# Reshaping a nanobody against a MalT-like TPR protein

The target was a MalT-like TPR region domain-containing protein from Eubacteriales. Its binding site was a largely helical surface that mixed aromatic and aliphatic side chains with polar and charged ones.

Target sequence: MSKIDEFEQKIIKHGMTDEDFLEYGKLLKRVRGNLLKRQHCYTTAIQFSDEYAEQAVKLIQYGLENFEDGWFSTYTSYLYIGHIYEKARNYRKAYESYLLAKDALELNREEYVNELSKDLLWVKLHIDSFCYSAELEDYYSCYLATDEFSRAFVNSEFRLAVANIIISLHHGRTDEAKRSLAIAKEICEPHYRGKLHSILAKHKYYESLNATPESITFVKSIQI

Starting nanobody (VHH): DVQLVESGGGLVQPGGSLRLSCAASGRGLFVNTFGWFRQAPGKAREFVVAIDVFNRTYDAVSLEGRFTISRDNAKNTVYLQINSLRPEDTAVYYCASGFLEPGADPADPDEYDYWGQGTLVTVSS

The two are predicted to dock like this:
Amino acid sequence: MSKIDEFEQKIIKHGMTDEDFLEYGKLLKRVRGNLLKRQHCYTTAIQFSDEYAEQAVKLIQYGLENFEDGWFSTYTSYLYIGHIYEKARNYRKAYESYLLAKDALELNREEYVNELSKDLLWVKLHIDSFCYSAELEDYYSCYLATDEFSRAFVNSEFRLAVANIIISLHHGRTDEAKRSLAIAKEICEPHYRGKLHSILAKHKYYESLNATPESITFVKSIQI
Amino acid sequence: DVQLVESGGGLVQPGGSLRLSCAASGRGLFVNTFGWFRQAPGKAREFVVAIDVFNRTYDAVSLEGRFTISRDNAKNTVYLQINSLRPEDTAVYYCASGFLEPGADPADPDEYDYWGQGTLVTVSS
């Protein structure tokens, strides 16, 4: 096992101090190429991010700041920062990071933009307390443009269903909202079990200013 | 390099449950995505479930939530819990591991660099 591998195993177990950042910087000098240096940073960071989220983000940012490289490692770095913040339930910082990941993409990368819309949609919903926004509808459209099998996962179907409830209620499409609610209840992610009613109740207060009487009646009738 | 060894297969009755294990060994430097695939006789290899570096799971909707992946990092072991077993679940189950870059499809077997030898699950009365 190389010296850098041994050091990475240590910080995966214990996180990183300021002294560890200095030592890691010295070890990274021996790695050939800025792409690989960045890869060392973000692949190591994600292995300890559950317990040390701030330190993990700092390590990825260190790679971004010190080792200039192309669009893909820049996109991956910001995407991973977004995932770390999302898991820590810091949805605003997750969203900001995903927007930076989007900025790293060039024209002709529509596939990556559409895939990233999955992440943007979900964190935006949390920031907006599951209320309608025009951005939500844009992200939803891009998410639908992904491959068929990209939407065939349980988490993808649940999140699309939740977004469509909110979008449909905003536009007065009560029948469509009912169909999406049935899907969301059946395939509800574990974290959101028992919380779906509370999520939709917040929508009720927001939509009272913009909703049809039928939509308001439907929201009041929801049992979860 | 990474080496994967599946265990826990066997003969079970319909409606039963089974827990498969995948012991990973090797360098352990990179956190990989782990996937479970299965192959019934005369059929193509089929994606079952995956878990990524962020512990997000990718469950095939067609399997109706009967398959649950989990990871124990202390033991370098990944598990597949199979509930409500049906005769059509009879297959060789393979553990796979690979570093999947953003945008990669966890259901695509070509994204995985390392494969176990498989463990047979037979569901019959």
């Amino acid at each position: 096992m190389s010296k850098i591998d041994e050091f990475e195993q240590k910080i995966i177990k214990h996180g990183m101090t300021d002294e560890d950042f200095l030592e890691y910087g010295k070890l990274l000098k021996r790695v050939r190429g800025n792409l690989l240096k960045r890869q060392h940073c973000y692949t190591t960071a994600i292995q300890f991010s559950d317990e040390y989220a701030e330190q993990a983000v700092k390590l990825i940012q260190y790679g971004l700041e010190n080792f200039e490289d192309g669009w893909f490692s820049t996109y991956t770095s910001y995407l991973y920062i977004g995932h770390i913040y999302e898991k820590a339930r810091n949805y605003r910082k997750a969203y900001e990071s995903y927007l930076l990941a989007k900025d790293a993409l060039e024209l002709n990368r529509e596939e990556y933009v559409n895939e990233l819309s999955k992440d943007l949609l979900w964190v935006k919903l949390h920031i907006d307390s599951f209320c309608y926004s025009a951005e939500l509808e844009d992200y939803y459209s891009c998410y639908l443009a992904t491959d068929e099998f990209s939407r065939a996962f349980v988490n993808s179907e649940f999140r699309l269903a939740v977004a469509n409830i909110i979008i449909s209620l905003h536009h007065g499409r009560t029948d469509e909202a009912k169909r999406s609610l049935a899907i969301a209840k059946e395939i509800c992610e574990p974290h959101y079990r028992g919380k779906l009613h509370s999520i939709l109740a917040k929508h009720k207060y927001y939509e009272s200013l913009n909703a049809t009487p039928e939509s308001i009646t439907f929201v009041k009738s929801i049992q979860i | 390099d990474v080496q994967l060894v599946e265990s826990g297969g066997g003969l079970v009755q319909p409606g039963g449950s089974l827990r498969l294990s995948c012991a990973a060994s090797g360098r352990g430097l990179f956190v990989n995505t782990f996937g479970w695939f299965r192959q019934a006789p005369g059929k193509a290899r089929e994606f079952v479930v995956a878990i990524d570096v962020f512990n997000r799971t990718y469950d095939a909707v067609s399997l109706e939530g009967r398959f649950t992946i989990s990871r124990d990092n202390a033991k370098n072991t990944v598990y597949l819990q199979i509930n409500s077993l049906r005769p059509e679940d009879t297959a060789v189950y393979y553990c796979a591991s690979g570093f999947l870059e953003p945008g990669a499809d966890p259901a695509d077997p070509d994204e995985y660099d390392y494969w176990g030898q498989g463990t047979l699950v037979t569901v019959s009365s």

All structures and outcomes described here were computed, and no binding was measured. Numbering runs sequentially along each chain and follows no antibody scheme.

In the starting model, the binder's CDR1 lay against target Q47. CDR2 reached from target I46, Y80 and H83 to the stretch around target F153, where framework residues joined it. CDR3 met target T43, the helix carrying F72 through Y80, and F149 and F153. Each design was made from, and compared with, the best one so far, called the template.

## Design 1: F30→R

The change F30→R replaced a CDR1 phenylalanine that only grazed target T43 and Q47. The calculation strongly favored it, and it became the template. The arginine lay against Q47 and hydrogen-bonded to that residue's backbone. A long, flexible hydrogen-bond donor probably suited this polar patch better than a loosely placed aromatic ring.

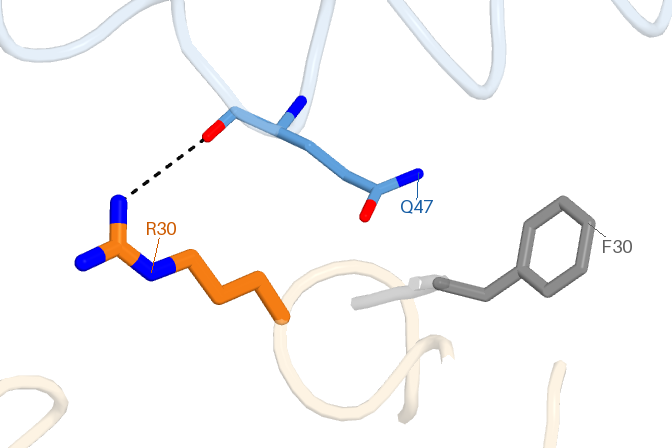
F30→R beside target Q47, with the old binder laid onto the new pose, the old side chain in gray, the new one in orange and the target residue in blue. In every panel, a dashed line is a polar contact in that particular model; the text counts only contacts that most of the models share.

## Design 2: N55→G

In CDR2, N55→G removed a side chain from a position in marginal contact with target K87. This design was favored and carried forward. The glycine remained just within reach of K87, but neighboring binder F54 gained a backbone hydrogen bond to that lysine. Glycine allows unusual backbone angles, which may have let the loop settle more comfortably.

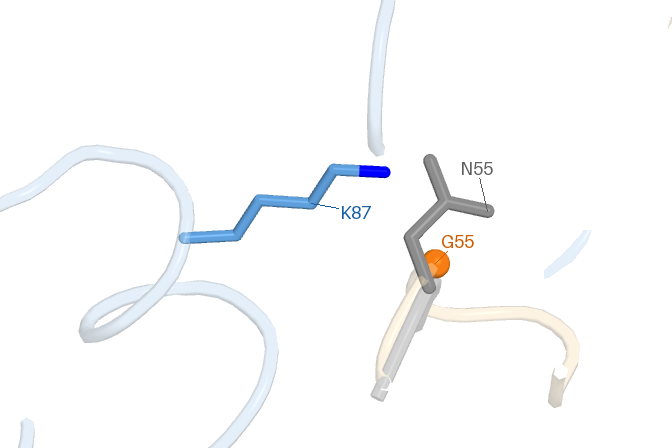
N55→G near target K87.

## Design 3: D59→E

D59→E lengthened an acidic CDR2 residue that rested on target V154 and shared a backbone-to-backbone hydrogen bond with it. The calculation was essentially indifferent, so the template stayed. Glutamate kept both interactions, and binder V61 picked up a contact with target E157. The extra methylene apparently offered little where the main chain supplied the hydrogen bond.

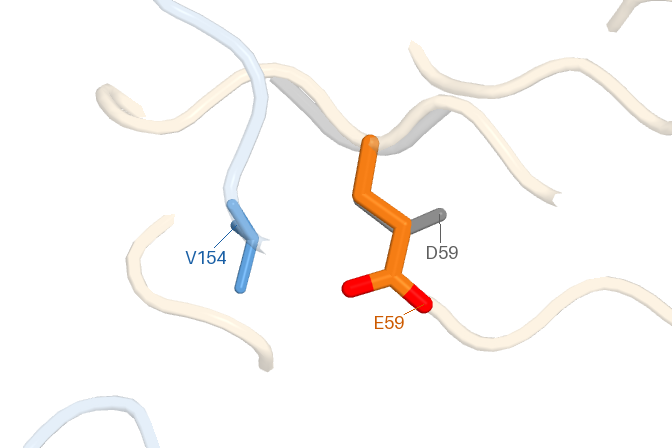
D59→E alongside target V154.

## Design 4: R27→W

Binder R27 in CDR1 leaned on target M1, and R27→W exchanged it for a bulky aromatic residue. The change was disfavored and dropped. Tryptophan found no lasting contact with the target, although binder V61 again reached target E157. A rigid ring may have been unable to follow the path that arginine's flexible chain took toward M1.

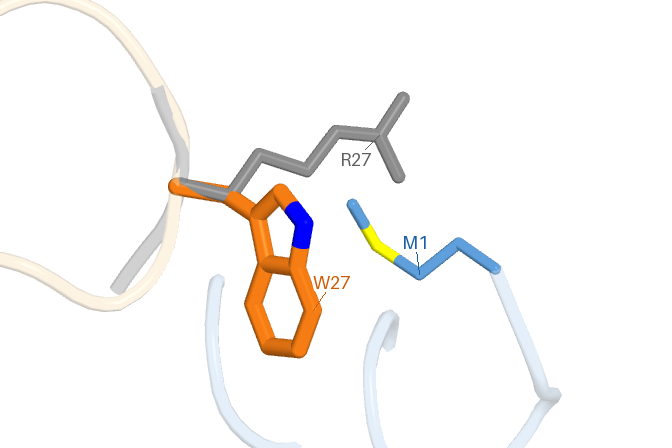
R27→W with target M1.

## Design 5: F54→I

F54→I put a branched aliphatic side chain in CDR2, where phenylalanine had nestled against target I46, Y80 and H83 and made a backbone hydrogen bond to K87. It was strongly disfavored, and F54 was retained. The complex could no longer be modelled with confidence, so no new contacts could be assigned. Hydrophobicity alone seemed insufficient, and the ring's breadth and flat shape probably mattered.

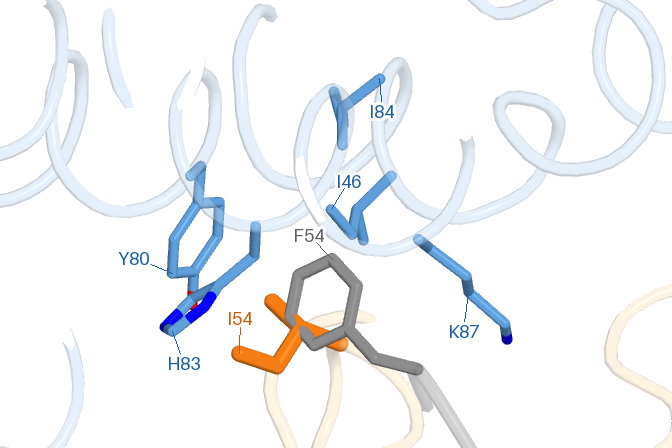
F54→I among target I46, Y80, H83, I84 and K87.

## Design 6: R27→G

R27→G stripped away the CDR1 side chain that lay on target M1. The calculation disfavored this by a wide margin, and the template kept its arginine. Glycine only brushed target D5, and the binder shifted. Binder R30 gained a hydrogen bond to target H40 but lost both interactions with Q47, while binder V31 came away from target I46. Together with the tryptophan result, this suggested that R27 helped position CDR1, with glycine's flexibility perhaps adding to the disruption.

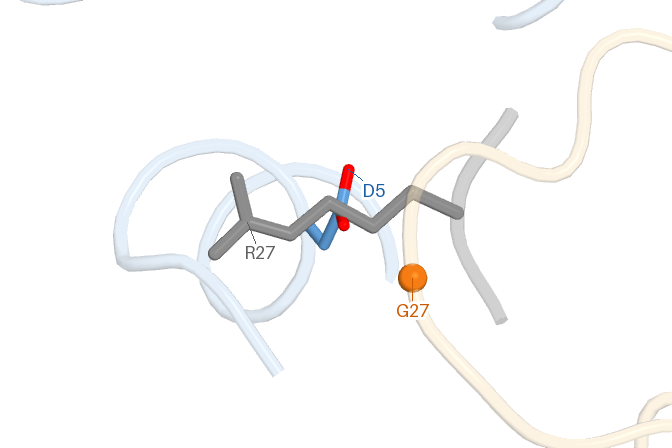
R27→G near target D5, with the old binder laid onto the new pose.

## Design 7: V53→P

At a CDR2 position touching target I46, V53→P introduced a ring that restricts the backbone. The calculation favored the design, making it the new template. Proline kept the I46 contact, while binder F54 gained contact with target I84 and gave up its backbone hydrogen bond to K87. Proline may have held the loop in a shape that seated the aromatic ring better, outweighing the lost bond.

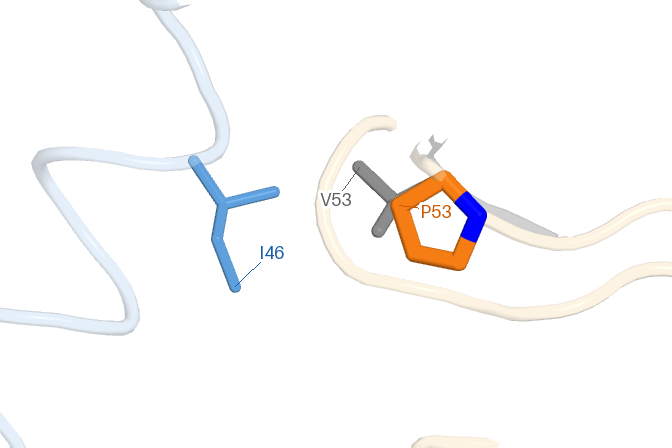
V53→P against target I46.

## Design 8: D59→L

D59→L made the CDR2 residue that contacted and hydrogen-bonded to target V154 nonpolar. It was neither favored nor disfavored and was not adopted. Leucine still touched V154, but the bond between the backbones disappeared. Nonpolar contact may have compensated, and the similar results for aspartate, glutamate and leucine pointed to a tolerant position.

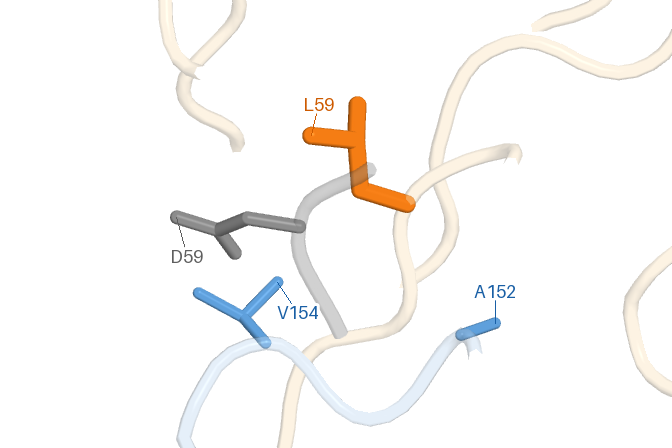
D59→L beside target A152 and V154.

## Design 9: T57→S

Binder T57 in CDR2 made a backbone hydrogen bond to target N155, and T57→S trimmed off its methyl group. The outcome was about level, leaving the template unchanged. Serine preserved the bond, which suggested that the methyl contributed little.

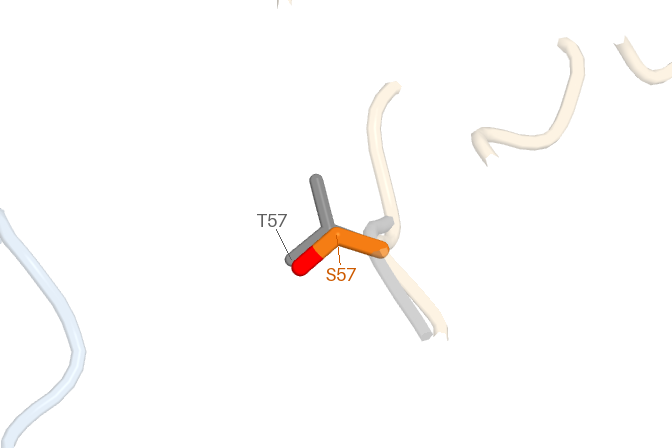
T57→S, with no target residue near enough to be drawn.

## Design 10: G28→T

G28→T added a branched side chain to a CDR1 position that scarcely reached target Q47. The calculation disfavored it, and glycine stayed. Threonine made only glancing contact with target Q9 and Q47, while binder R30 lost a salt bridge to target D50 that the template had by then acquired. The loop may have needed glycine's small size or backbone freedom to aim that arginine.

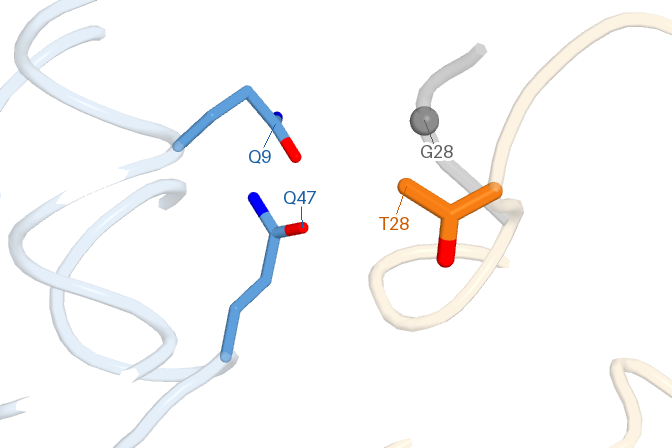
G28→T near target Q9 and Q47, with the old binder laid onto the new pose.

## Design 11: P102→I

In CDR3, P102→I replaced a proline seated on target Y75, T76, L79 and Y80. This design was heavily disfavored and set aside. Isoleucine kept those partners and added target F72, and binder N73 gained a hydrogen bond to target D50. However, binder E101 lost its contact with F72, and binder R30 lost its salt bridge to D50. Extra bulk or the loss of proline's rigidity may have disturbed the wider interface despite the added local contact.

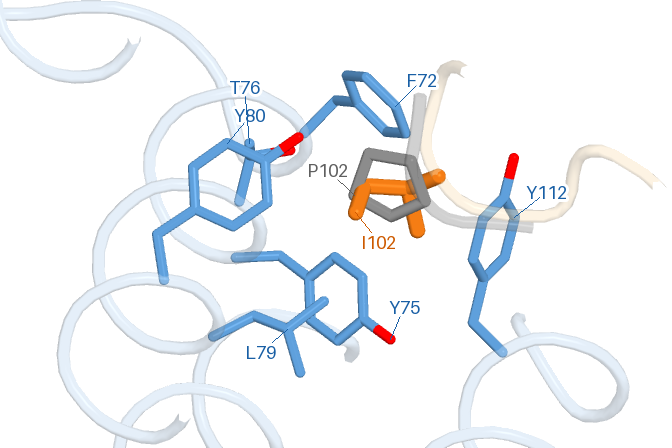
P102→I with target F72, Y75, T76, L79, Y80 and Y112.

## Design 12: F54→D

F54→D substituted a short acidic side chain for the CDR2 ring lying among target I46, Y80, H83 and I84. The calculation strongly disfavored the change, and it was discarded. As with isoleucine, no reliable pose emerged. Burying a charge here would probably be costly, but what both substitutions shared was the loss of the aromatic ring.

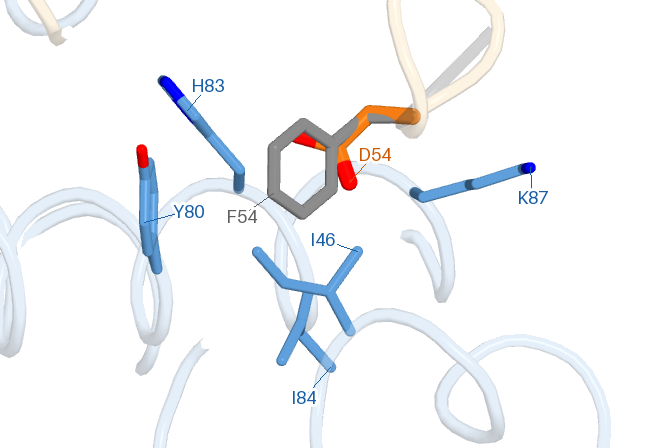
F54→D laid onto the earlier design's pose, with target I46, Y80, H83, I84 and K87.

## Design 13: D108→L

D108→L removed a charge from a CDR3 position that had no persistent target contact. The calculation showed no real preference, and the template stood. Leucine did not engage the target either, so its hydrophobic surface presumably had nothing to pair with.

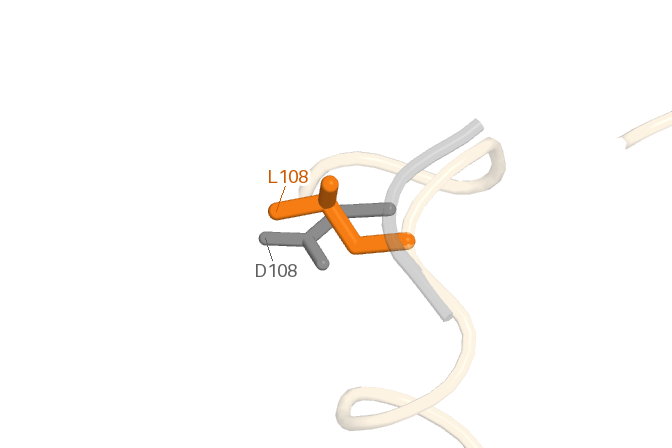
D108→L, with no target residue close enough to show.

## Design 14: P102→G

P102→G removed the CDR3 ring that rested on target Y75, T76, L79 and Y80. It was disfavored, so proline remained. Glycine traded that packing for a backbone hydrogen bond to Y80, while binder E101 gained hydrogen bonds to target Q39 and Y42 and settled against Y42. These additions apparently did not repay the loss. With both a larger and a smaller residue disfavored, proline's compact, constrained shape seemed to be what counted.

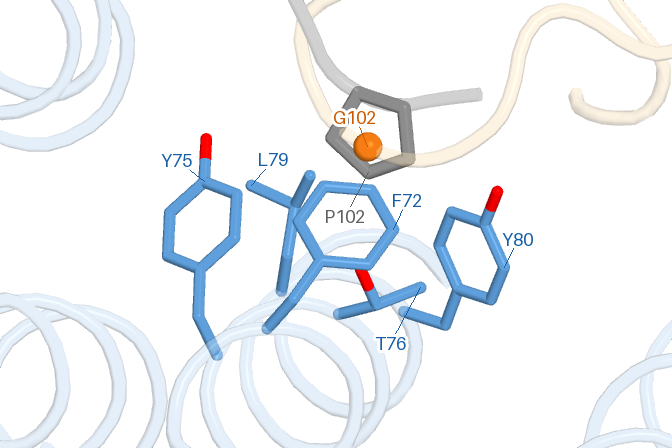
P102→G with target F72, Y75, T76, L79 and Y80.

## The resulting nanobody

The best overall was design 7, which combined F30→R, N55→G and V53→P. The calculation strongly favored it over the starting nanobody, and its interface was predicted with confidence.

Final sequence: DVQLVESGGGLVQPGGSLRLSCAASGRGLRVNTFGWFRQAPGKAREFVVAIDPFGRTYDAVSLEGRFTISRDNAKNTVYLQINSLRPEDTAVYYCASGFLEPGADPADPDEYDYWGQGTLVTVSS

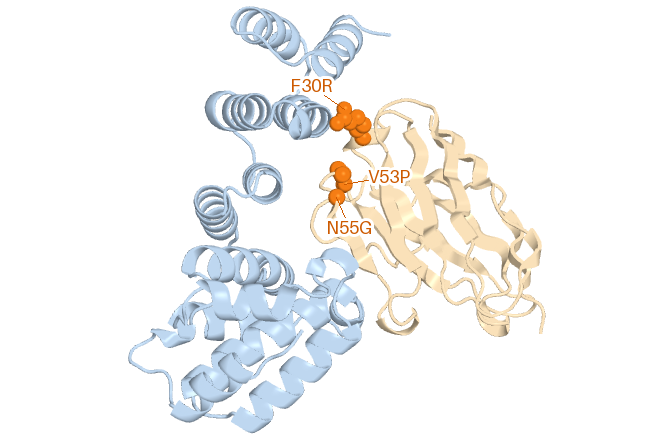
The whole final complex, with the target in pale blue, the binder in pale orange and the side chains that differ from the start as orange spheres.

## What this target wants from a binder

The predictions favored an aromatic ring at binder position 54, against target I46, Y80, H83 and I84, flanked by proline at 53 and glycine at 55. In CDR3 they favored proline at 102, on target Y75, T76, L79 and Y80. In CDR1 they favored arginine at 30, which in the final model engaged target Q47 and formed salt bridges with D50 and E51, along with binder R27 and G28.

Binder F47, Y58, V61, P106 and A107 surrounded target F153, while binder T57, D59 and V61 made backbone hydrogen bonds to target N155, V154 and A152, respectively. The residues around F153 were never varied, so their preferences remained untested. Binder positions 57, 59 and 108 tolerated the changes tried without benefiting from them.

The predictions argued against replacing the binder's F54 ring with an aliphatic or acidic side chain, exchanging P102 for a bulkier or more flexible residue, swapping R27 for tryptophan or glycine, and adding a branched side chain at G28. Several disfavored designs gained new contacts, so each gain had to be weighed against what the rest of the modelled interface lost.